# Side-chain changes in a nanobody against an AMP-binding enzyme C-terminal domain protein

The target is a bacterial protein containing an AMP-binding enzyme C-terminal domain.

Target sequence: MYTGDIGVVDEDGFLSIVDRKKDVIITGGFNVYPKEVDEVLYEHPKILEACTIGVPDDYRGETVKAYVVLKPGETVTAEEVIAFCREKLSPYKVPRQVAFISEMPKSAVGKILRRELRDMEMKRKSNASQGAEKTAAAAN

Starting nanobody (VHH): QVQLQESGGGLVQPGGSLRLSCAASGTSSFSYLLGWYRQAPGKERELVASIFDDGEALYAESVEGRFTISRDNVKNTLYLQMNSLKPEDTAMYYCRDFVSGSWGQGTQVTVSS

Co-folded model of the target and the binder:
């Protein structure tokens, strides 16, 4: 019985289909599907949760960035995570960046919200670029 | 407007090699991102390889290790070295400048015994 969750419930697949169409990373003309990268990351023994997104890049349009939550007490470097992915994925799908965070942004039903990670990344890049430009202009 | 001309296609036996070339003509030069696509009969056109102006190259899984894309920015020419060719590589091959969106006319590669 339909209850009014039209974006979620008009056959729950409706909203999923829309999200899937928007969750593609285009780098160097190639499509990278975040779910494929995430599945590989989940194979890593120290990773608790992972979410891959595309982030802006001056040359590539977008590059692949993985957000990673580690299992309690574990440590691993971004370089080690990238190397793990390189063993299992074609080179263009391998993350160029890895960010470690304490928890994933999630919906009320526990679904990781890639859009929120993308929004956080866009704000971070904008602020860092403005700060870097001011520092460069003032210092030298 | 960029005019692209592919060459180097032909008929080759399985395991053979071919080298495709793509030249830009007229008053334009290549952009920072170029690629080779292919289209087999009855199939969608697919990106095979791409290359940036700094030489970084990306490849489709189906050709990784067998094909090498390269560019000569002085000669304004794009290349695709195709080794260990398989019947599945049979297709019309097109070069593309991703910034202008221009395509070439294509060059046929046929791999059969």
């Amino acid at each position: 019985m339909y209850t009014g969750d039209i974006g979620v419930v008009d056959e729950d697949g409706f909203l999923s289909i829309v999200d899937r169409k928007k969750d593609v990373i285009i780098t160097g003309g190639f499509n990278v599907y975040p779910k494929e990268v995430d599945e590989v990351l989940y194979e890593h023994p120290k990773i608790l949760e992972a979410c891959t997104i595309g982030v802006p890049d001056d040359y590539r349009g977008e590059t692949v960035k993985a957000y990673v939550v580690l299992k309690p007490g574990e440590t691993v470097t971004a370089e080690e995570v990238i190397a793990f992915c390189r063993e299992k994925l074609s080179p263009y799908k391998v993350p160029r960046q890895v960010a470690f965070i304490s928890e994933m942004p999630k919906s009320a039903v526990g679904k990781i919200l890639r859009r929120e990670l993308r929004d956080m990344e866009m704000k971070r890049k904008s602020n860092a670029s403005q700060g870097a430009e001011k520092t460069a202009a003032a210092a030298n | 407007q960029v005019q692209l001309q592919e060459s180097g296609g032909g008929l080759v036996q399985p395991g053979g090699s071919l080298r495709l070339s793509c030249a830009a003509s007229g008053t334009s030069s290549f952009s920072y991102l170029l690629g080779w696509y292919r289209q087999a009969p009855g199939k969608e056109r697919e990106l095979v390889a791409s290359i940036f102006d700094d030489g970084e190259a990306l490849y489709a899984e189906s050709v990784e290790g067998r094909f090498t894309i390269s560019r000569d920015n002085v000669k304004n020419t794009l290349y695709l070295q195709m080794n260990s060719l398989k019947p599945e590589d049979t297709a019309m091959y097109y070069c593309r400048d991703f910034v202008s969106g221009s395509w070439g006319q294509g060059t046929q590669v046929t791999v059969s015994s």

The site comprises the target's Thr27–Gly28–Gly29–Phe30 segment, a loop bearing Tyr59 and Arg60, and a partly helical patch of Glu36, Ser90, Pro91, Tyr92, Lys93 and Arg96. Numbering is sequential along each chain and follows no antibody scheme.

All structures described here, and every gain, loss or neutral effect, are computed rather than measured. Each mutant is made from, and compared with, the template, meaning the best design so far.

## Tyrosine 32 to lysine

Changing the binder's tyrosine 32 to lysine, in CDR1, improves the modelled interface. Both side chains rest against target Tyr59, so the contacts do not explain the gain, although they show that lysine's hydrocarbon stem can stand in for a ring. This mutant becomes the template.

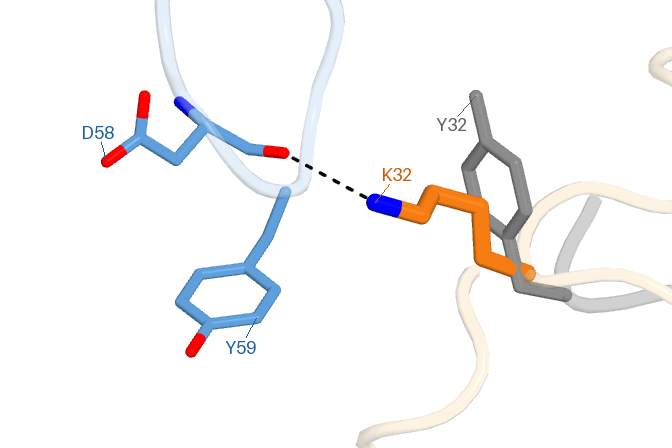
Tyrosine 32 to lysine near target Asp58 and Tyr59, with the old side chain gray, the new one orange and target residues blue. The close-ups each come from a single predicted structure, whose polar contacts are dashed; the text counts only contacts that most of the models share.

## Leucine 33 to tyrosine, tyrosine 59 to glutamate

With the binder's leucine 33 changed to tyrosine and its tyrosine 59 to glutamate, the modelled interface deteriorates sharply. In the template, Leu33 lies against target Gly28, while the binder's own Tyr59 grazes target Phe30 and Tyr92. The mutant cannot be placed reliably. Crowding at Gly28 is plausible, but the new charge may also contribute.

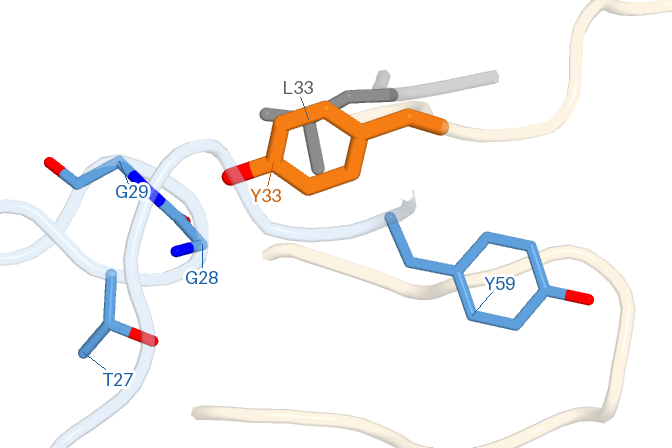
Leucine 33 to tyrosine, with target Thr27, Gly28, Gly29 and Tyr59.

## Serine 50 to leucine

The single CDR2 change of serine 50 to leucine causes a large deterioration, leaving no dependable model of the complex. Ser50 hydrogen-bonds to the backbone of target Gly28. Leucine has no hydroxyl to make that bond and is probably too bulky for so close an approach to the main chain.

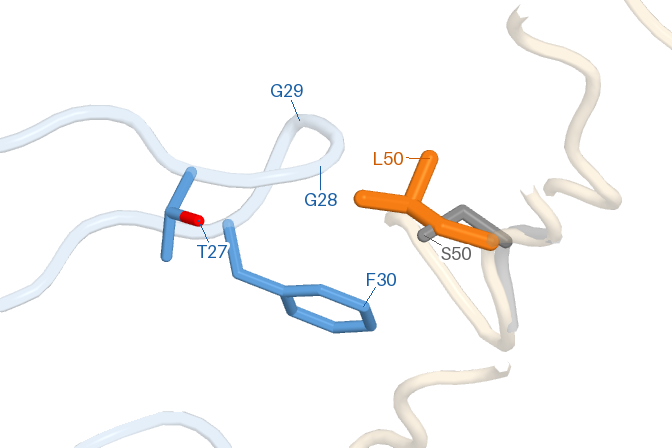
Serine 50 to leucine, overlaid on the template's pose beside target Thr27 to Phe30.

## Leucine 33 to alanine, leucine 58 to histidine

This mutant combines leucine 33 to alanine with leucine 58 to histidine, and its modelled interface deteriorates severely. The template's Leu33 covers target Gly28, and its Leu58 meets target Phe30 and Tyr92. Shortening one and making the other polar may remove too much hydrophobic contact, since no convincing arrangement emerges. The two effects cannot be separated.

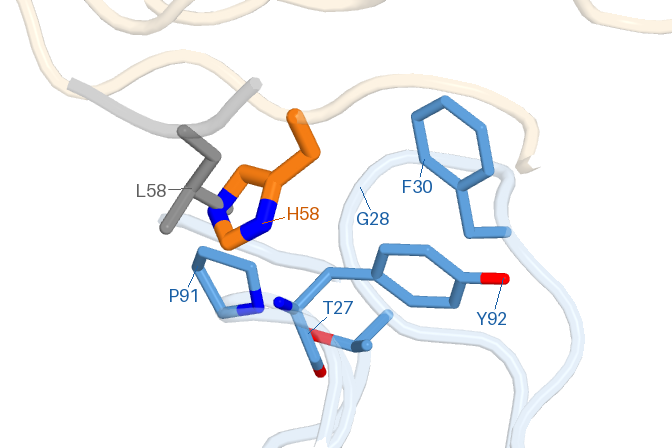
Leucine 58 to histidine, near target Phe30, Pro91 and Tyr92.

## Lysine 32 to tyrosine, phenylalanine 98 to leucine

Reverting lysine 32 to tyrosine while changing phenylalanine 98 to leucine makes the modelled interface deteriorate. Binder position 32 still touches target Tyr59. In CDR3, Phe98 sits against target Gly29, whereas the smaller leucine only brushes Gly28 and Gly29. The reversion undoes an earlier gain and could account for the loss by itself.

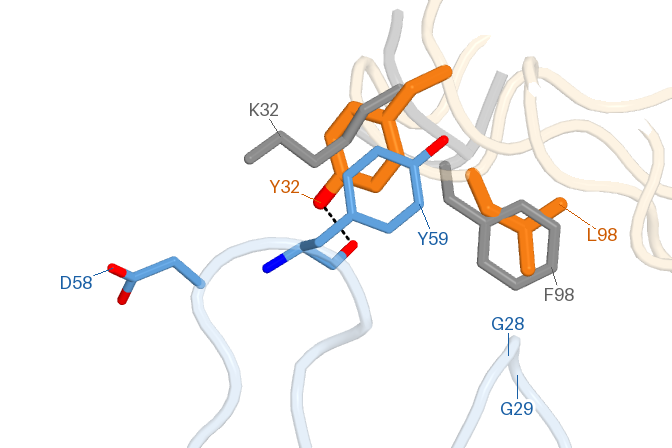
Lysine 32 to tyrosine and phenylalanine 98 to leucine, with target Gly28, Gly29, Asp58 and Tyr59.

## Serine 50 to alanine, phenylalanine 98 to tryptophan

When serine 50 changes to alanine and phenylalanine 98 to tryptophan, the modelled interface deteriorates greatly, and the binder's position becomes uncertain. Alanine cannot keep serine's hydrogen bond to target Gly28, and tryptophan may not fit where phenylalanine meets target Gly29. Either could be responsible.

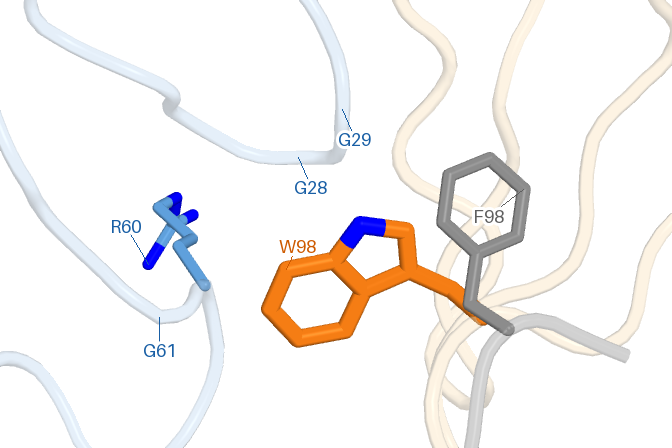
Phenylalanine 98 to tryptophan, with target Gly28, Gly29, Arg60 and Gly61.

## Serine 50 to glutamine, phenylalanine 52 to leucine

Pairing serine 50 to glutamine with phenylalanine 52 to leucine brings a steep deterioration, with no trustworthy placement of the binder. Glutamine is polar but probably too long to reproduce serine's bond to target Gly28. Leucine, meanwhile, lacks the flat ring that Phe52 lays against target Gly28 and Arg60.

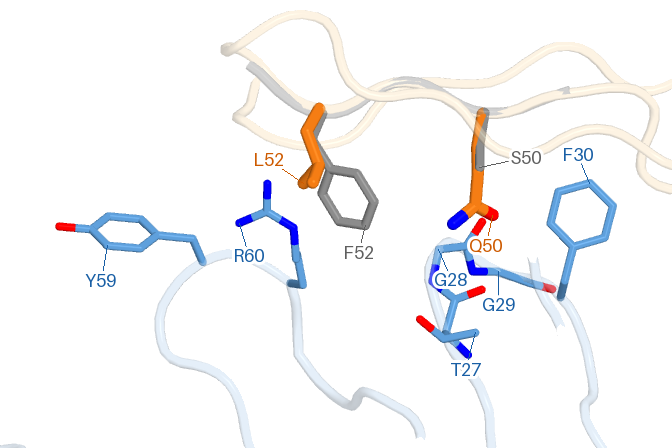
Serine 50 to glutamine and phenylalanine 52 to leucine, overlaid on the template's pose near target Gly28, Tyr59 and Arg60.

## Lysine 32 to tryptophan, phenylalanine 52 to glutamine

Here lysine 32 changes to tryptophan and phenylalanine 52 to glutamine, and the modelled interface deteriorates heavily. In the template, Lys32 contacts target Tyr59, and Phe52 contacts target Gly28 and Arg60. The mutant has no well-defined position, which might reflect the added bulk at 32, the missing ring at 52, or both.

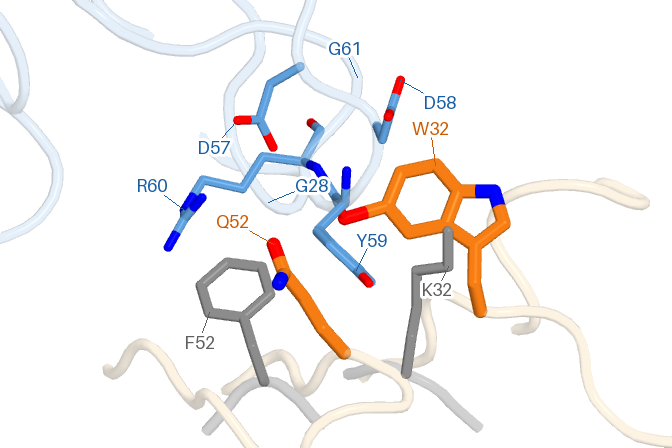
Lysine 32 to tryptophan and phenylalanine 52 to glutamine, with target Gly28 and Asp57 to Gly61.

## Phenylalanine 52 to tyrosine, aspartate 54 to asparagine

With phenylalanine 52 changed to tyrosine and aspartate 54 to asparagine, the modelled interface improves. Tyr52 keeps the ring's contacts, also meets target Tyr59, and adds a hydrogen bond to the target's Gly28 backbone. Asn54 gives up aspartate's salt bridge to target Arg60 but lies against target Tyr59 and hydrogen-bonds to it, including through backbone. The binder's Lys32 also gains a bond to that tyrosine's backbone.

This network appears to outweigh the lost charge pair, though neither change can be credited alone. Both enter the template.

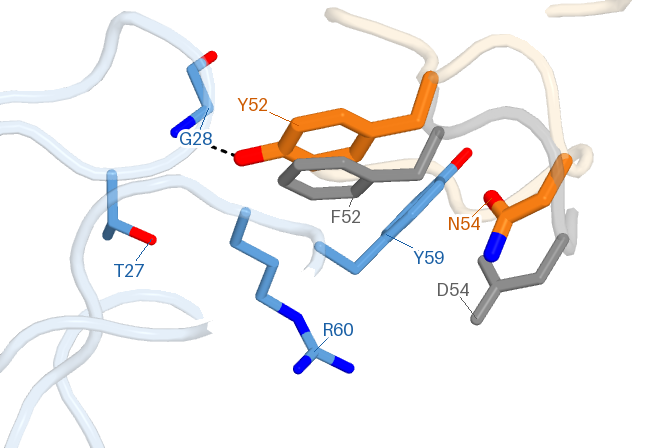
Phenylalanine 52 to tyrosine and aspartate 54 to asparagine, with target Thr27, Gly28, Tyr59 and Arg60.

## Serine 29 to phenylalanine, glutamate 56 to glycine

Changing the binder's serine 29 to phenylalanine and glutamate 56 to glycine makes the modelled interface deteriorate. Neither residue at binder position 29 engages the target consistently. Glu56, however, forms salt bridges with target Arg60 and Arg96, and glycine offers nothing in their place, making this the likelier cause.

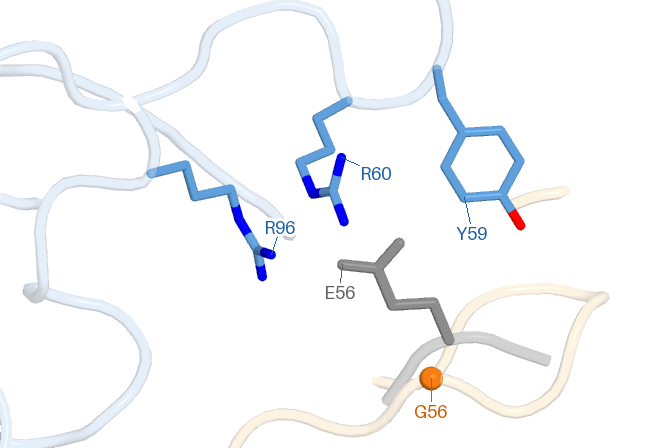
Glutamate 56 to glycine, with target Tyr59, Arg60 and Arg96.

## Aspartate 53 to threonine, phenylalanine 98 to leucine

Aspartate 53 to threonine, together with phenylalanine 98 to leucine, leaves the modelled interface essentially unchanged. Thr53 loses aspartate's hydrogen bond to target Tyr59, and Leu98 only skims target Gly28 and Gly29. The original contacts thus seem dispensable, unless the changes offset each other. The template is retained.

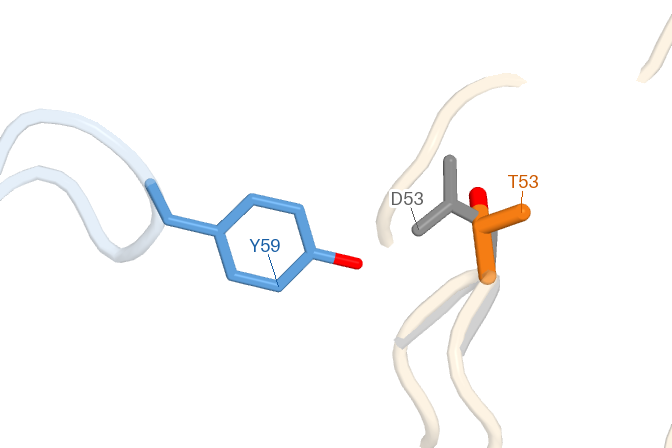
Aspartate 53 to threonine beside target Tyr59, with the template overlaid on the mutant's pose.

## Serine 50 to isoleucine, asparagine 54 to aspartate

On changing serine 50 to isoleucine and asparagine 54 back to aspartate, the modelled interface deteriorates drastically, and no credible complex is found. The template's Ser50 bonds to target Gly28 and its Asn54 to target Tyr59. The reversion may contribute, but earlier templates accommodate Asp54, which points to the branched, nonpolar isoleucine.

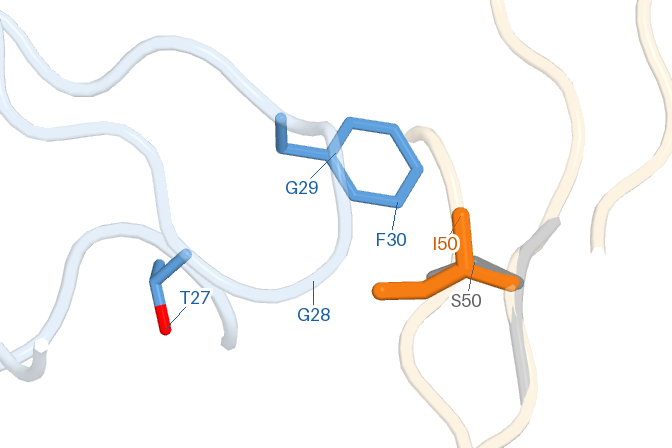
Serine 50 to isoleucine, overlaid on the template's pose beside target Thr27 to Phe30.

## Leucine 33 to isoleucine, tyrosine 52 to phenylalanine

The mutant with leucine 33 changed to isoleucine and tyrosine 52 to phenylalanine shows a deterioration of the modelled interface. Ile33 still meets target Gly28, and Phe52 preserves the ring's packing. However, the bond from binder position 52 to the Gly28 backbone disappears, as does that from Lys32 to target Tyr59. The tyrosine hydroxyl therefore seems useful, although isoleucine may carry its own cost.

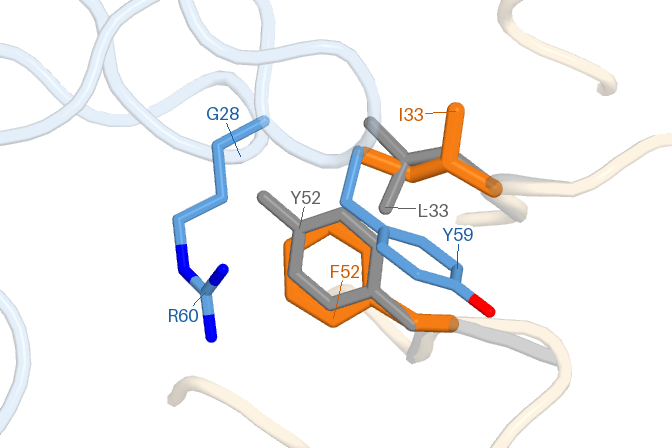
Leucine 33 to isoleucine and tyrosine 52 to phenylalanine near target Gly28, Tyr59 and Arg60, with the template overlaid on the mutant's pose.

## Leucine 33 to tyrosine, tyrosine 59 to isoleucine

Changing the binder's leucine 33 to tyrosine and its tyrosine 59 to isoleucine produces a large deterioration, and the modelled placement becomes unreliable. The template's Tyr59 has only glancing contact with target Phe30 and Tyr92, whereas Leu33 rests directly on target Gly28. Both mutants carrying Tyr33 fare similarly, suggesting that the ring is too large, but both also alter binder position 59.

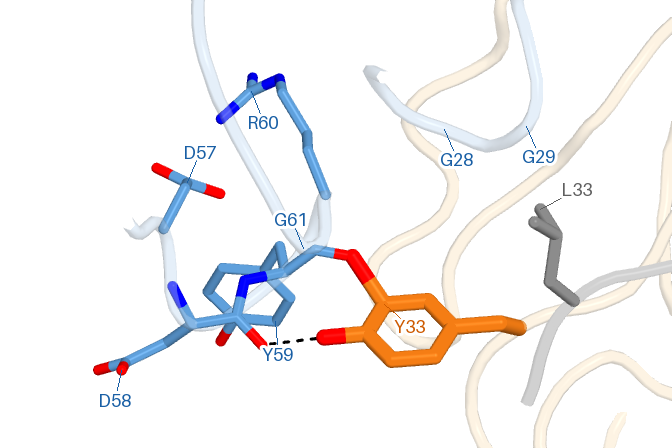
Leucine 33 to tyrosine, with target Gly28, Gly29 and Asp57 to Gly61.

## Lysine 32 to phenylalanine

With lysine 32 to phenylalanine as the only change, the modelled interface deteriorates. Lys32 both lies along target Tyr59 and hydrogen-bonds to its backbone. Phenylalanine has no side-chain donor and makes only marginal contact, so a flexible chain with a polar tip appears to suit this loop better.

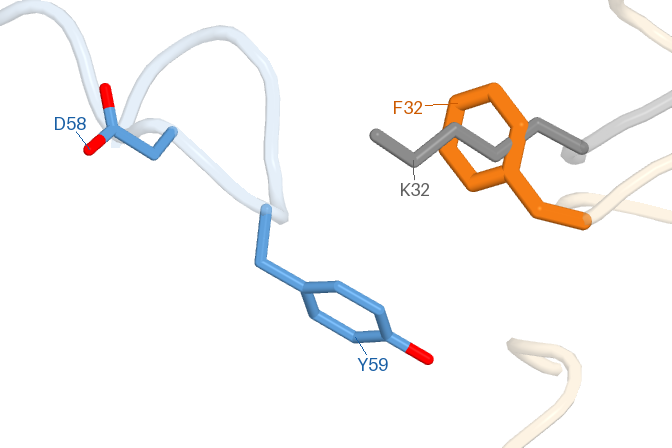
Lysine 32 to phenylalanine, with target Asp58 and Tyr59.

## Lysine 32 to tryptophan, tyrosine 52 to serine

Combining lysine 32 to tryptophan with tyrosine 52 to serine causes the modelled interface to deteriorate. Trp32 spreads over target Tyr59, Arg60 and Lys134, and binder Leu58 gains contact with target Thr27. Yet Ser52 touches only Tyr59, losing the bond to target Gly28, and binder positions 32, 53 and 54 all lose their hydrogen bonds to Tyr59. The new packing apparently cannot replace that network.

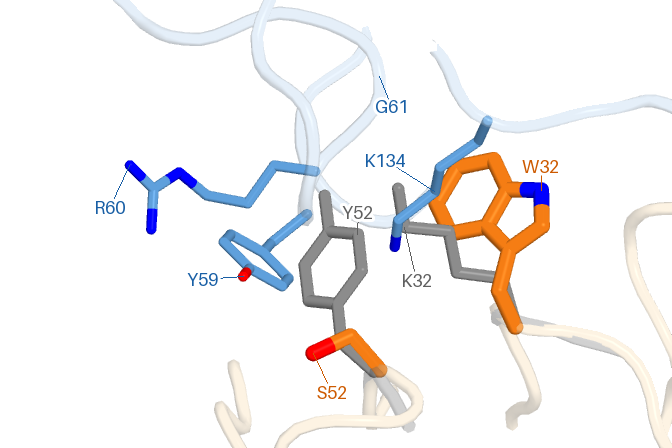
Lysine 32 to tryptophan and tyrosine 52 to serine near target Tyr59, Arg60 and Lys134, with the template overlaid on the mutant's pose.

## Tyrosine 59 to histidine, valine 99 to aspartate

When the binder's tyrosine 59 changes to histidine and valine 99 to aspartate, the modelled interface improves. His59 grazes target Phe30 and Tyr92 just as tyrosine does, and position 99 in CDR3 has no lasting target contact in either form. The contacts leave the gain unexplained. Both changes are carried forward.

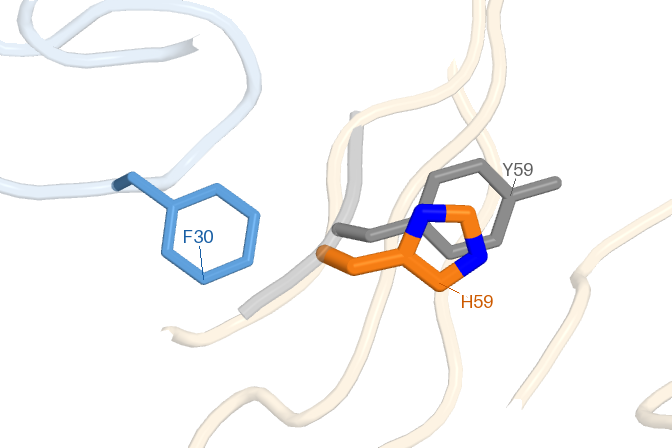
The binder's tyrosine 59 to histidine change, beside target Phe30.

## The final design and what the target favors

The best design carries tyrosine 32 to lysine, phenylalanine 52 to tyrosine, aspartate 54 to asparagine, tyrosine 59 to histidine and valine 99 to aspartate. Its modelled interface improves greatly on the starting one and is predicted with moderate confidence.

Final sequence: QVQLQESGGGLVQPGGSLRLSCAASGTSSFSKLLGWYRQAPGKERELVASIYDNGEALHAESVEGRFTISRDNVKNTLYLQMNSLKPEDTAMYYCRDFDSGSWGQGTQVTVSS

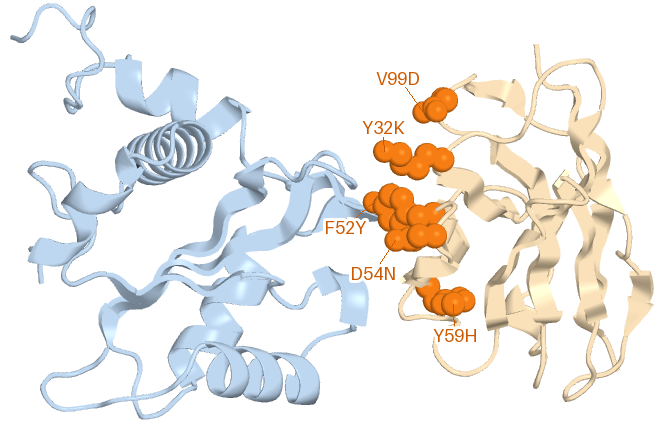
The final complex, with the target pale blue, the binder pale orange and side chains that differ from the start as orange spheres.

The predictions favor a close fit around the target's Gly28 and Gly29, where the absence of side chains exposes backbone. The binder's small Ser50 and aromatic Tyr52 both hydrogen-bond to Gly28, and the medium-sized, hydrophobic Leu33 covers it. Every mutant lacking Ser50 deteriorates greatly, although only leucine is tested alone.

At the target's Tyr59–Arg60 loop, the models prefer side chains that combine packing with hydrogen bonding, namely Lys32 and Asn54, along with an acidic Glu56 reaching target Arg60 and Arg96. Binder Asp53 and Phe98 appear more tolerant, and His59 and Asp99 are favored as a pair without an evident structural reason.

Target Phe30 receives nonpolar contact from binder Leu47, Leu58 and Ala60, with Leu58 also meeting target Tyr92. The framework's Glu61 bonds to target Ser90 and Lys93, despite lying near the like-charged Glu36, and its Glu64 rests on target Pro91. None of the framework positions is tested by a change.

On these predictions, a binder should avoid a larger residue at 50, aromatic rings at 32, marked size changes at 33, loss of the ring or hydroxyl at 52, and removal of the acid at 56.